Designing a minibinder against an archaeal cupin

A lysine on one strand of the target, an archaeal cupin type-1 domain-containing protein, offers a binder both a backbone to hydrogen-bond and a long side chain to lean against. Every structure here is computed, and every verdict on binding comes from a prediction about the interface, not a measurement.

Target sequence: MLPTMKKSNILSSPVKNVKTDYFTGPVKLHEISGITRPKEHDMYHVIFKKSARTKLHFHTGGQLLIVTNGTGSLVHYKKISAGTTKFKITKTKIINLSCGDVVYIPPKILHTHGSIKKNSIFSHIAINFYSKNNRKSQAVWYESDLRSNVISKIP

Starting binder: GTFTLDEVRAAFADRGGLSEEQLAEAYRLFQEIVRENRDSDDFPVNEQTLRDFARSFAEAVRQ

This is the structural model for those sequences.
């Protein structure tokens, strides 16, 4: 059986429902890897509207972001206390993002990212790599004040 | 910016201070933040950064 080589388009790939609890505002997500079907990653084109951002989270595998439109930011946090659902954090880095930028987020790094401007769109490709022990990229999400506290885990 | 051990210690004075072990860890962690942002305009590490860090660290070490 010959391997299938399928083409997809980041602008017209099928829209996937997002869990609104994971975001602070409107986000549209196009699933690219549902068409191309690689064995090593999931791939999305993610469109943040207005000032929308992800809530605090990490992925079990690495993630690449490739900015396709607009301006946004990636903010890194470090866990500085014990606890699995309530704990303390500190902001450790901000990376401002503009069209054409590429950034790699290592596995298990707490972060947020998204739009920084009202009334504009921020969009990027996300490539979520699988880990050695899992054939899916998984994420853990939190409610946080994004200053000092993780308040709860989001199911 | 660079921050000395004494400047980091002083950031905790109005929060009851730190033990020497806690201060060593706070200093080490804050120096990592300084180092990781040395060439960045996006996250200037200044006195406000130290104040924000000190609040979070102090809350983390309380019982």
């Amino acid at each position: 059986m010959l391997p299938t080589m399928k083409k997809s388009n980041i602008l017209s790939s099928p829209v996937k429902n997002v869990k609104t609890d994971y975001f602070t505002g409107p986000v549209k997500l196009h699933e690219i890897s549902g068409i191309t079907r690689p064995k090593e990653h999931d791939m999305y084109h993610v469109i943040f509207k207005k000032s929308a951002r992800t809530k605090l989270h990490f992925h079990t595998g690495g993630q690449l972001l490739i900015v396709t439109n607009g301006t946004g930011s990636l903010v890194h946090y470090k866990k500085i206390s014990a606890g699995t659902t309530k704990f303390k954090i500190t902001k450790t880095k901000i990376i401002n993002l503009s069209c054409g930028d590429v950034v790699y987020i290592p596995p298990k790094i707490l972060h947020t990212h998204g739009s920084i401007k009202k009334n504009s769109i921020f969009s990027h490709i996300a490539i979520n790599f699988y880990s050695k022990n899992n054939r899916k990229s998984q994420a853990v999400w939190y409610e946080s004040d994004l200053r000092s506290n993780v308040i709860s885990k989001i199911p | 910016g660079t921050f000395t051990l004494d400047e980091v210690r002083a950031a905790f004075a109005d929060r009851g201070g730190l033990s020497e072990e806690q201060l060593a860890e706070a200093y080490r962690l804050f120096q990592e933040i300084v180092r990781e942002n040395r060439d960045s305009d996006d996250f200037p590490v200044n006195e406000q950064t130290l104040r924000d860090f000190a609040r979070s660290f102090a809350e983390a070490v309380r019982q």

That lysine is target K93, whose backbone bonds to binder E36. Also on the binder's second helix, L29 and E32 meet target K78, while I33 and N37 meet target T92. In the following loop, D42 bonds to target N96 and F43 lies along target K91 to I94. On the third helix, F53, S56, E59 and A60 face target I80, K88 to T90, R147 and S148.

What does L29Q+D41P+A54L+E59A do to the starting design?

Result: Computed binding goes down sharply, and the candidate cannot be placed reliably. Alanine cannot keep the salt bridge from binder E59 to target K88, and proline may distort the loop, but the four effects cannot be separated.

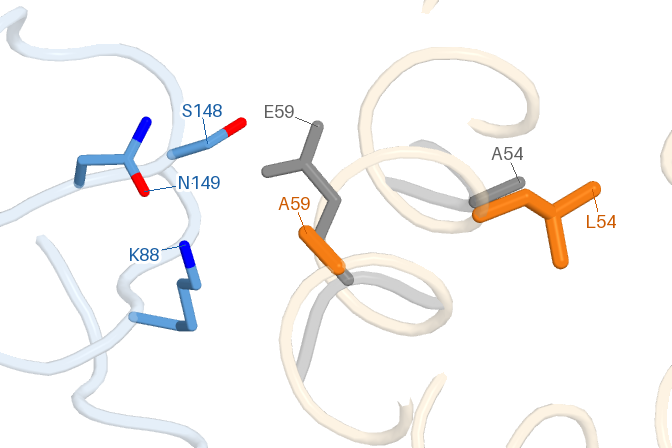
Binder E59A and A54L near target K88, S148 and N149, with old side chains gray, new ones orange and target residues blue. Here and below, any dashes link polar atoms that lie close in one sampled model; the description keeps to bonds found in a majority of the models.

How does L29W+F43E+R55L+E59Y fare?

Result: It is predicted to be strongly deleterious, with no dependable binding geometry. Among other changes, a carboxylate replaces the binder ring resting on target K91 to I94, plausibly a poor substitute for its broad nonpolar face.

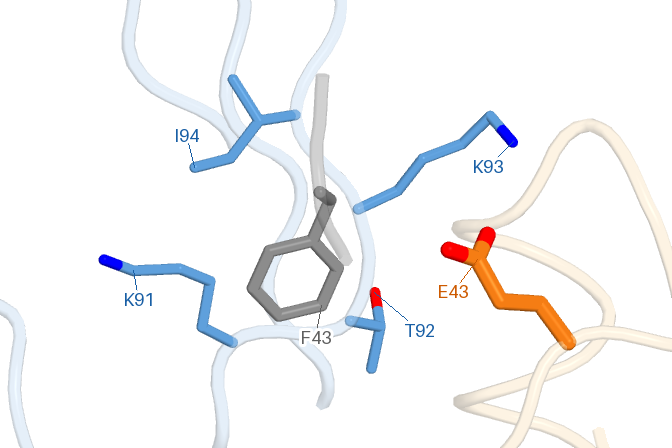
Binder F43E, laid onto the earlier pose, beside target K91 to I94.

What happens with F43R alone?

Result: It is expected to hurt badly. The binder no longer settles on the target, and this time the loss belongs to one position. Arginine probably packs less well than phenylalanine, and it brings positive charge toward target K91 and K93.

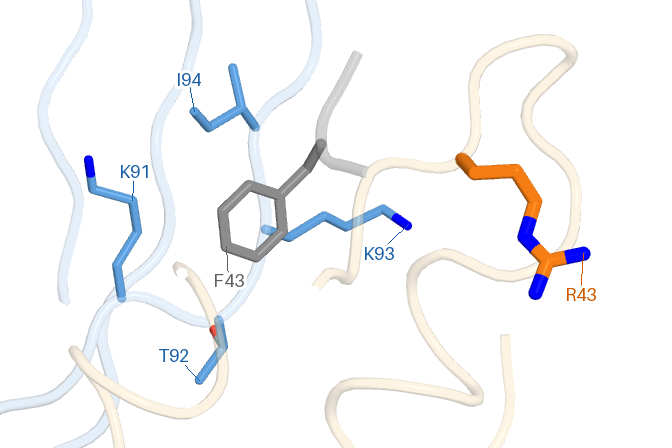
Binder F43R, overlaid on the earlier pose, with target K91 to I94.

Does D42I+F43M+F53H+S56Q help or hurt?

Result: It is expected to hurt greatly, and its placement is uncertain. Isoleucine cannot make a side-chain hydrogen bond to target N96, and both interface phenylalanines of the binder are replaced, so several causes are possible.

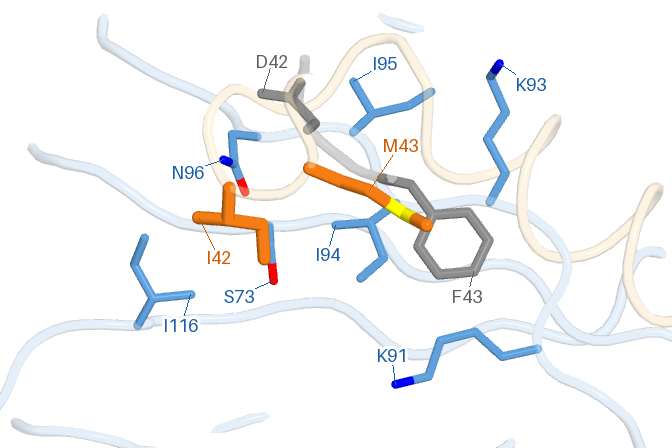
Binder D42I and F43M on the earlier pose, near target K91, K93, I94 and N96.

What about L29I+E36M+D52E+E59D?

Result: Computed binding goes up, and this candidate becomes the running best. Binder M36 keeps the backbone bond to target K93 and adds packing against H76, T92 and K93, as suits a flexible nonpolar side chain. Binder N37 now also rests on that lysine, I29 still covers target K78, and binder E52 has no lasting contact. The new packing may outweigh the loss of binder S56's hydrogen bond to target S148 and of position 59's salt bridge to target K88, though no single replacement can be credited.

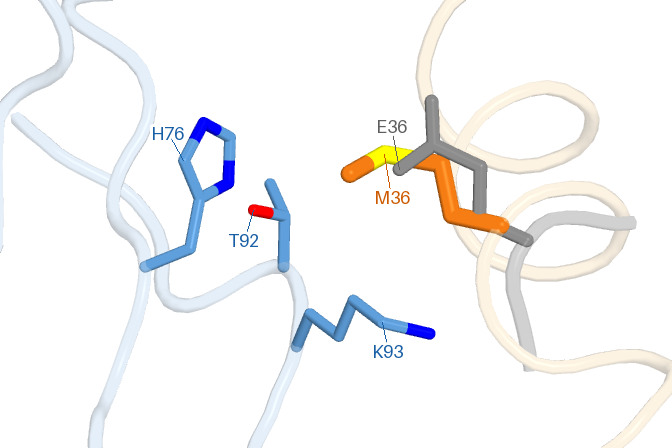
Binder E36M with target H76, T92 and K93.

With those four replacements carried forward, what does F43K do?

Result: It is predicted to be highly deleterious, and no trustworthy complex emerges. As with arginine, the likely problem is trading a packed ring for a positive charge among the target's lysines.

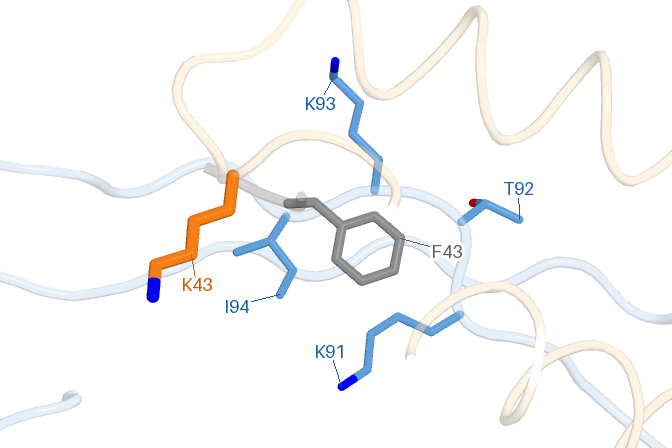
Binder F43K, superimposed on the earlier pose, along target K91 to I94.

How does A26G+T49Q+S56N+D59E compare with the running best?

Result: Computed binding goes down. Binder N56 keeps serine's hydrogen bond to the backbone of target R147 but loses the one to I89, and binder E59 only grazes target K88 and S148. The other replacements make no stable target contact, although glycine may loosen the second helix.

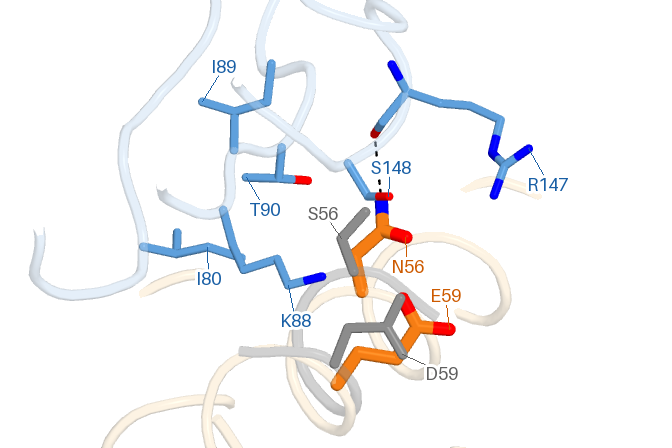
Binder S56N and D59E near target K88, I89, R147 and S148.

What follows from M36S+D42R+F53T+A60N?

Result: Computed binding falls steeply, leaving no reliable arrangement to inspect. Serine and threonine offer much less packing surface than binder M36 and F53, while asparagine puts a larger, polar group where alanine meets target I80. These changes, or the charge reversal in the loop, could each contribute.

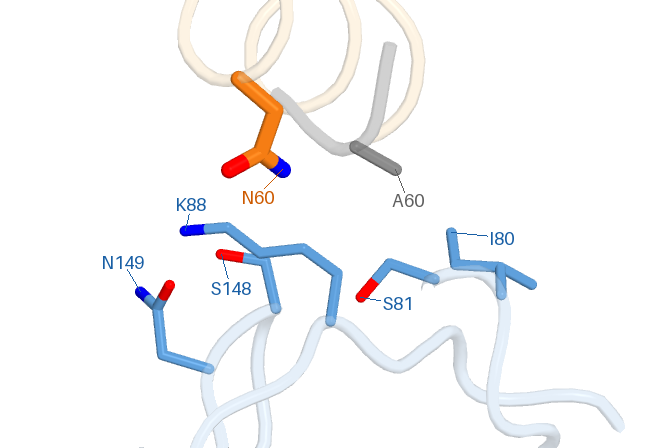
Binder A60N on the earlier pose, near target I80, S81 and K88.

What is the effect of S56Y by itself?

Result: It is predicted to be strongly deleterious. The tyrosine lies against target R147 and S148, but serine's bonds to the target backbone disappear, and binder D59 loses its packing against target K88. The ring is probably too bulky for this spot.

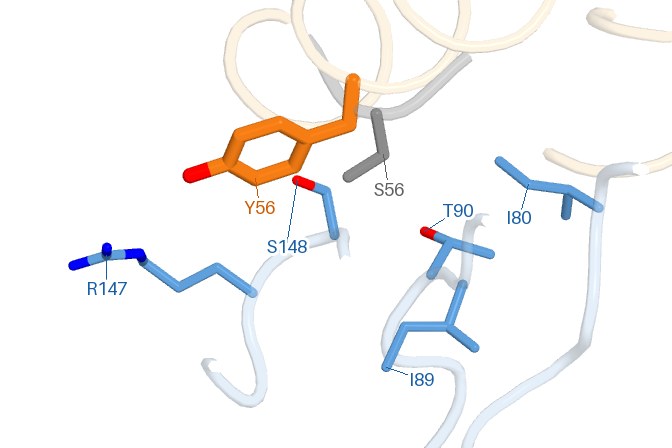
Binder S56Y among target I89, T90, R147 and S148.

Where does N37D+D42Q+R55D+A60L lead?

Result: Computed binding drops a long way, with no convincing docked position. Aspartate lacks the amide with which binder N37 can donate a hydrogen bond to the backbone of target T92, and leucine may crowd target I80. Neither explanation is tested separately here.

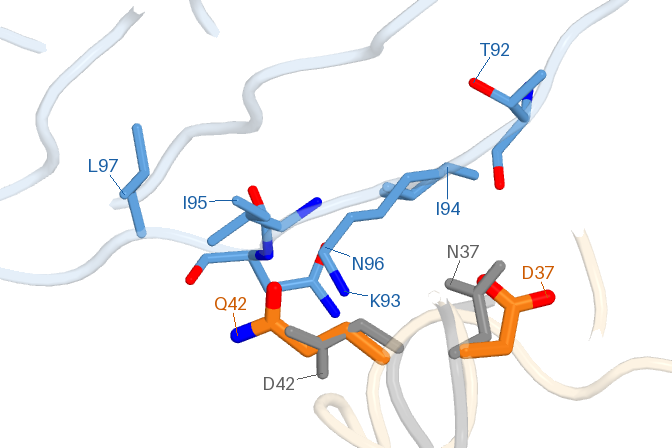
Binder D42Q and N37D, laid onto the earlier pose, along target T92 to L97.

What does S56D do on its own?

Result: It is predicted to be beneficial and joins the running best. Binder D56 gives up serine's bonds to the target backbone, but hydrogen-bonds to target T90 and nestles against T90 and S148. Binder D59 also gains a salt bridge to target K88 and a hydrogen bond to S148. A short carboxylate seems to fit this polar, positively charged patch while helping its neighbor engage.

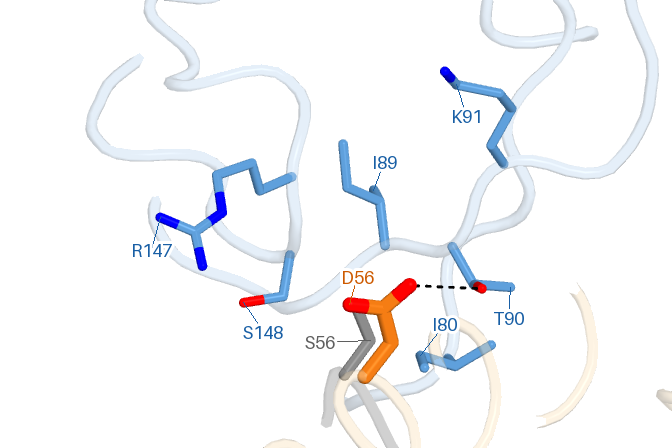
Binder S56D with target I89, T90, K91 and S148.

With D56 in place, what does R55Y change?

Result: It is predicted to be neutral and is not kept. Tyrosine removes a positive charge near target R147 but only brushes S148, which suggests that the apparent repulsion costs little.

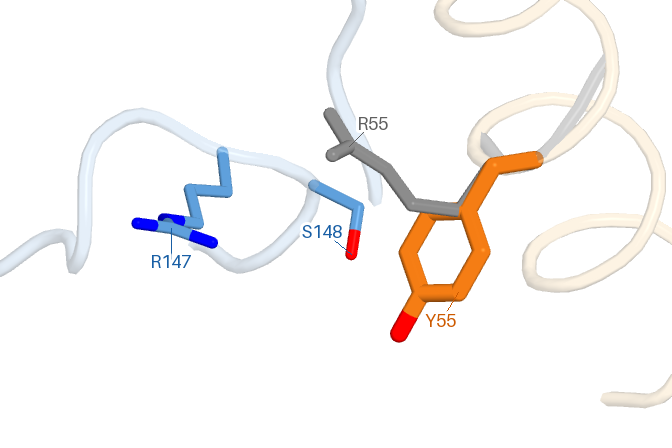
Binder R55Y beside target R147 and S148.

How does L5F+G17P+F43K+D56E turn out?

Result: It is expected to hurt severely, and the binder's position is unresolved. F43K has already lowered computed binding alone, so this candidate says little about the longer acid at binder position 56 or the two replacements outside the interface.

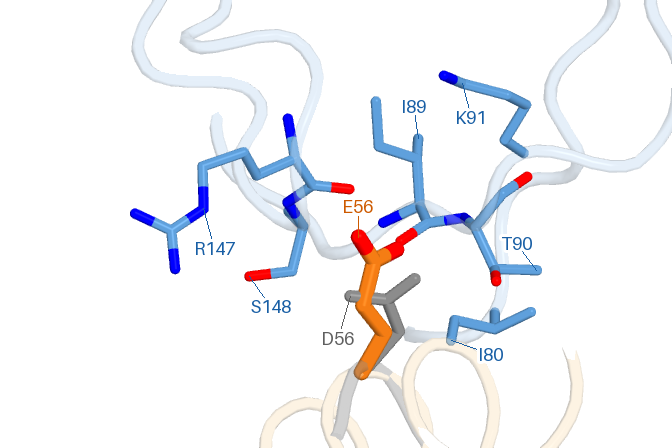
Binder D56E, overlaid on the earlier pose, near target T90, K91 and S148.

And what of E32I+R55A+D56E+F57W?

Result: Computed binding goes far down, without a credible complex. Glutamate may be too long to preserve the bond to target T90, or tryptophan too large near target I80, but neither replacement is isolated.

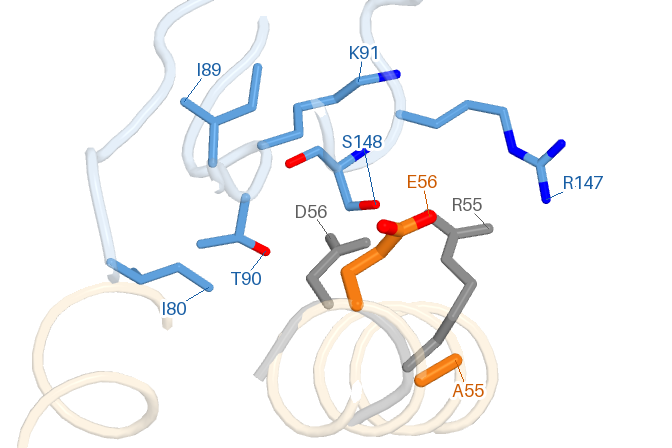
Binder D56E and R55A on the earlier pose, with target T90, R147 and S148.

What happens when N37H is the only replacement?

Result: It is predicted to be very deleterious, and the binder finds no clear seat. Binder N37 bonds to the backbone of target T92 and rests against K93. A larger, more rigid histidine probably cannot reproduce that geometry.

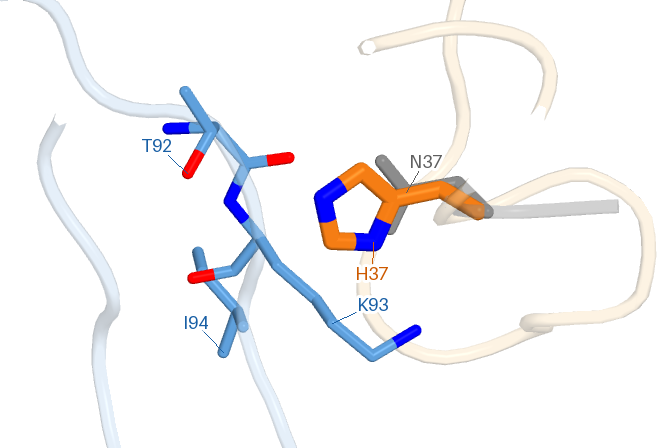
Binder N37H, superimposed on the earlier pose, beside target T92, K93 and I94.

Does G1M+L5F+D41S+D56T help or hurt?

Result: It is expected to hurt. Binder T56 still touches target S148 but loses T90, and binder D59 lets go of target K88. Binder D42 also shifts its packing from target I95 to I94. The other three replacements have no lasting target contact, making D56T the likeliest cause, though an unproven one.

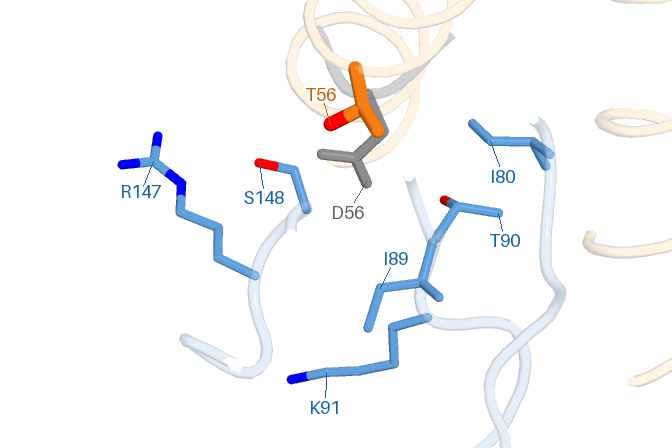
Binder D56T near target I89, T90 and S148.

What comes of E32L+I33L+F43M+F57L?

Result: Computed binding goes down heavily, and no binding mode is well supported. Methionine is nonpolar but lacks the flat face of binder F43, so shape may matter there too. The three accompanying replacements leave that open.

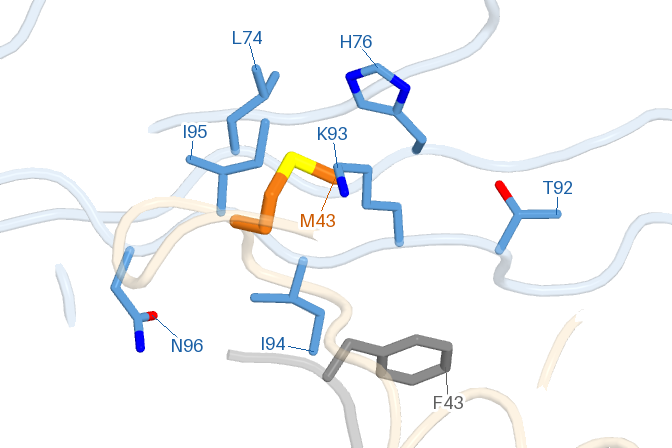
Binder F43M, laid onto the earlier pose, near target H76 and T92 to N96.

The best design overall carries L29I+E36M+D52E+S56D+E59D. It is predicted to bind far better than the start, with a confidently modelled interface.

Final binder: GTFTLDEVRAAFADRGGLSEEQLAEAYRIFQEIVRMNRDSDDFPVNEQTLREFARDFADAVRQ

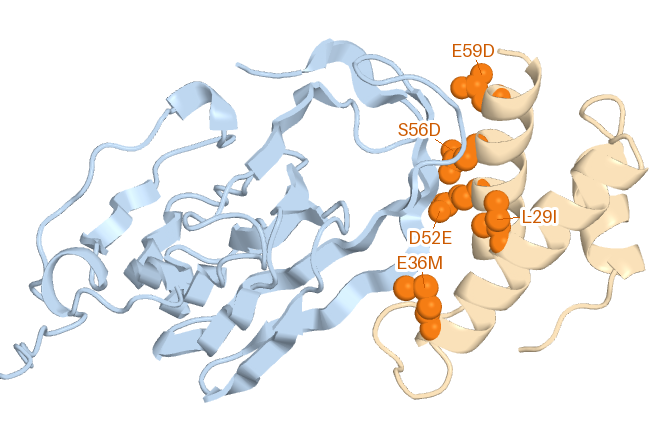
The final complex, with the target pale blue, the binder pale orange and side chains that differ from the start as orange spheres.

The predictions favor a binder that follows the target's K88 to N96 stretch with close packing and well-placed hydrogen bonds. Single replacements give the clearest support for three binder residues: phenylalanine at 43 against target K91 to I94, asparagine at 37 for the backbone of target T92, and aspartate at 56 for target T90.

With less direct evidence, they favor methionine at binder position 36 over target T92 and K93, aspartates at 42 and 59 for target N96 and K88, and nonpolar side chains at 29, 33, 53 and 60. They argue against charge at binder position 43, histidine at 37 and a bulky ring at 56. Although the site is rich in lysines, added negative charge appears useful only where the side chain also fits.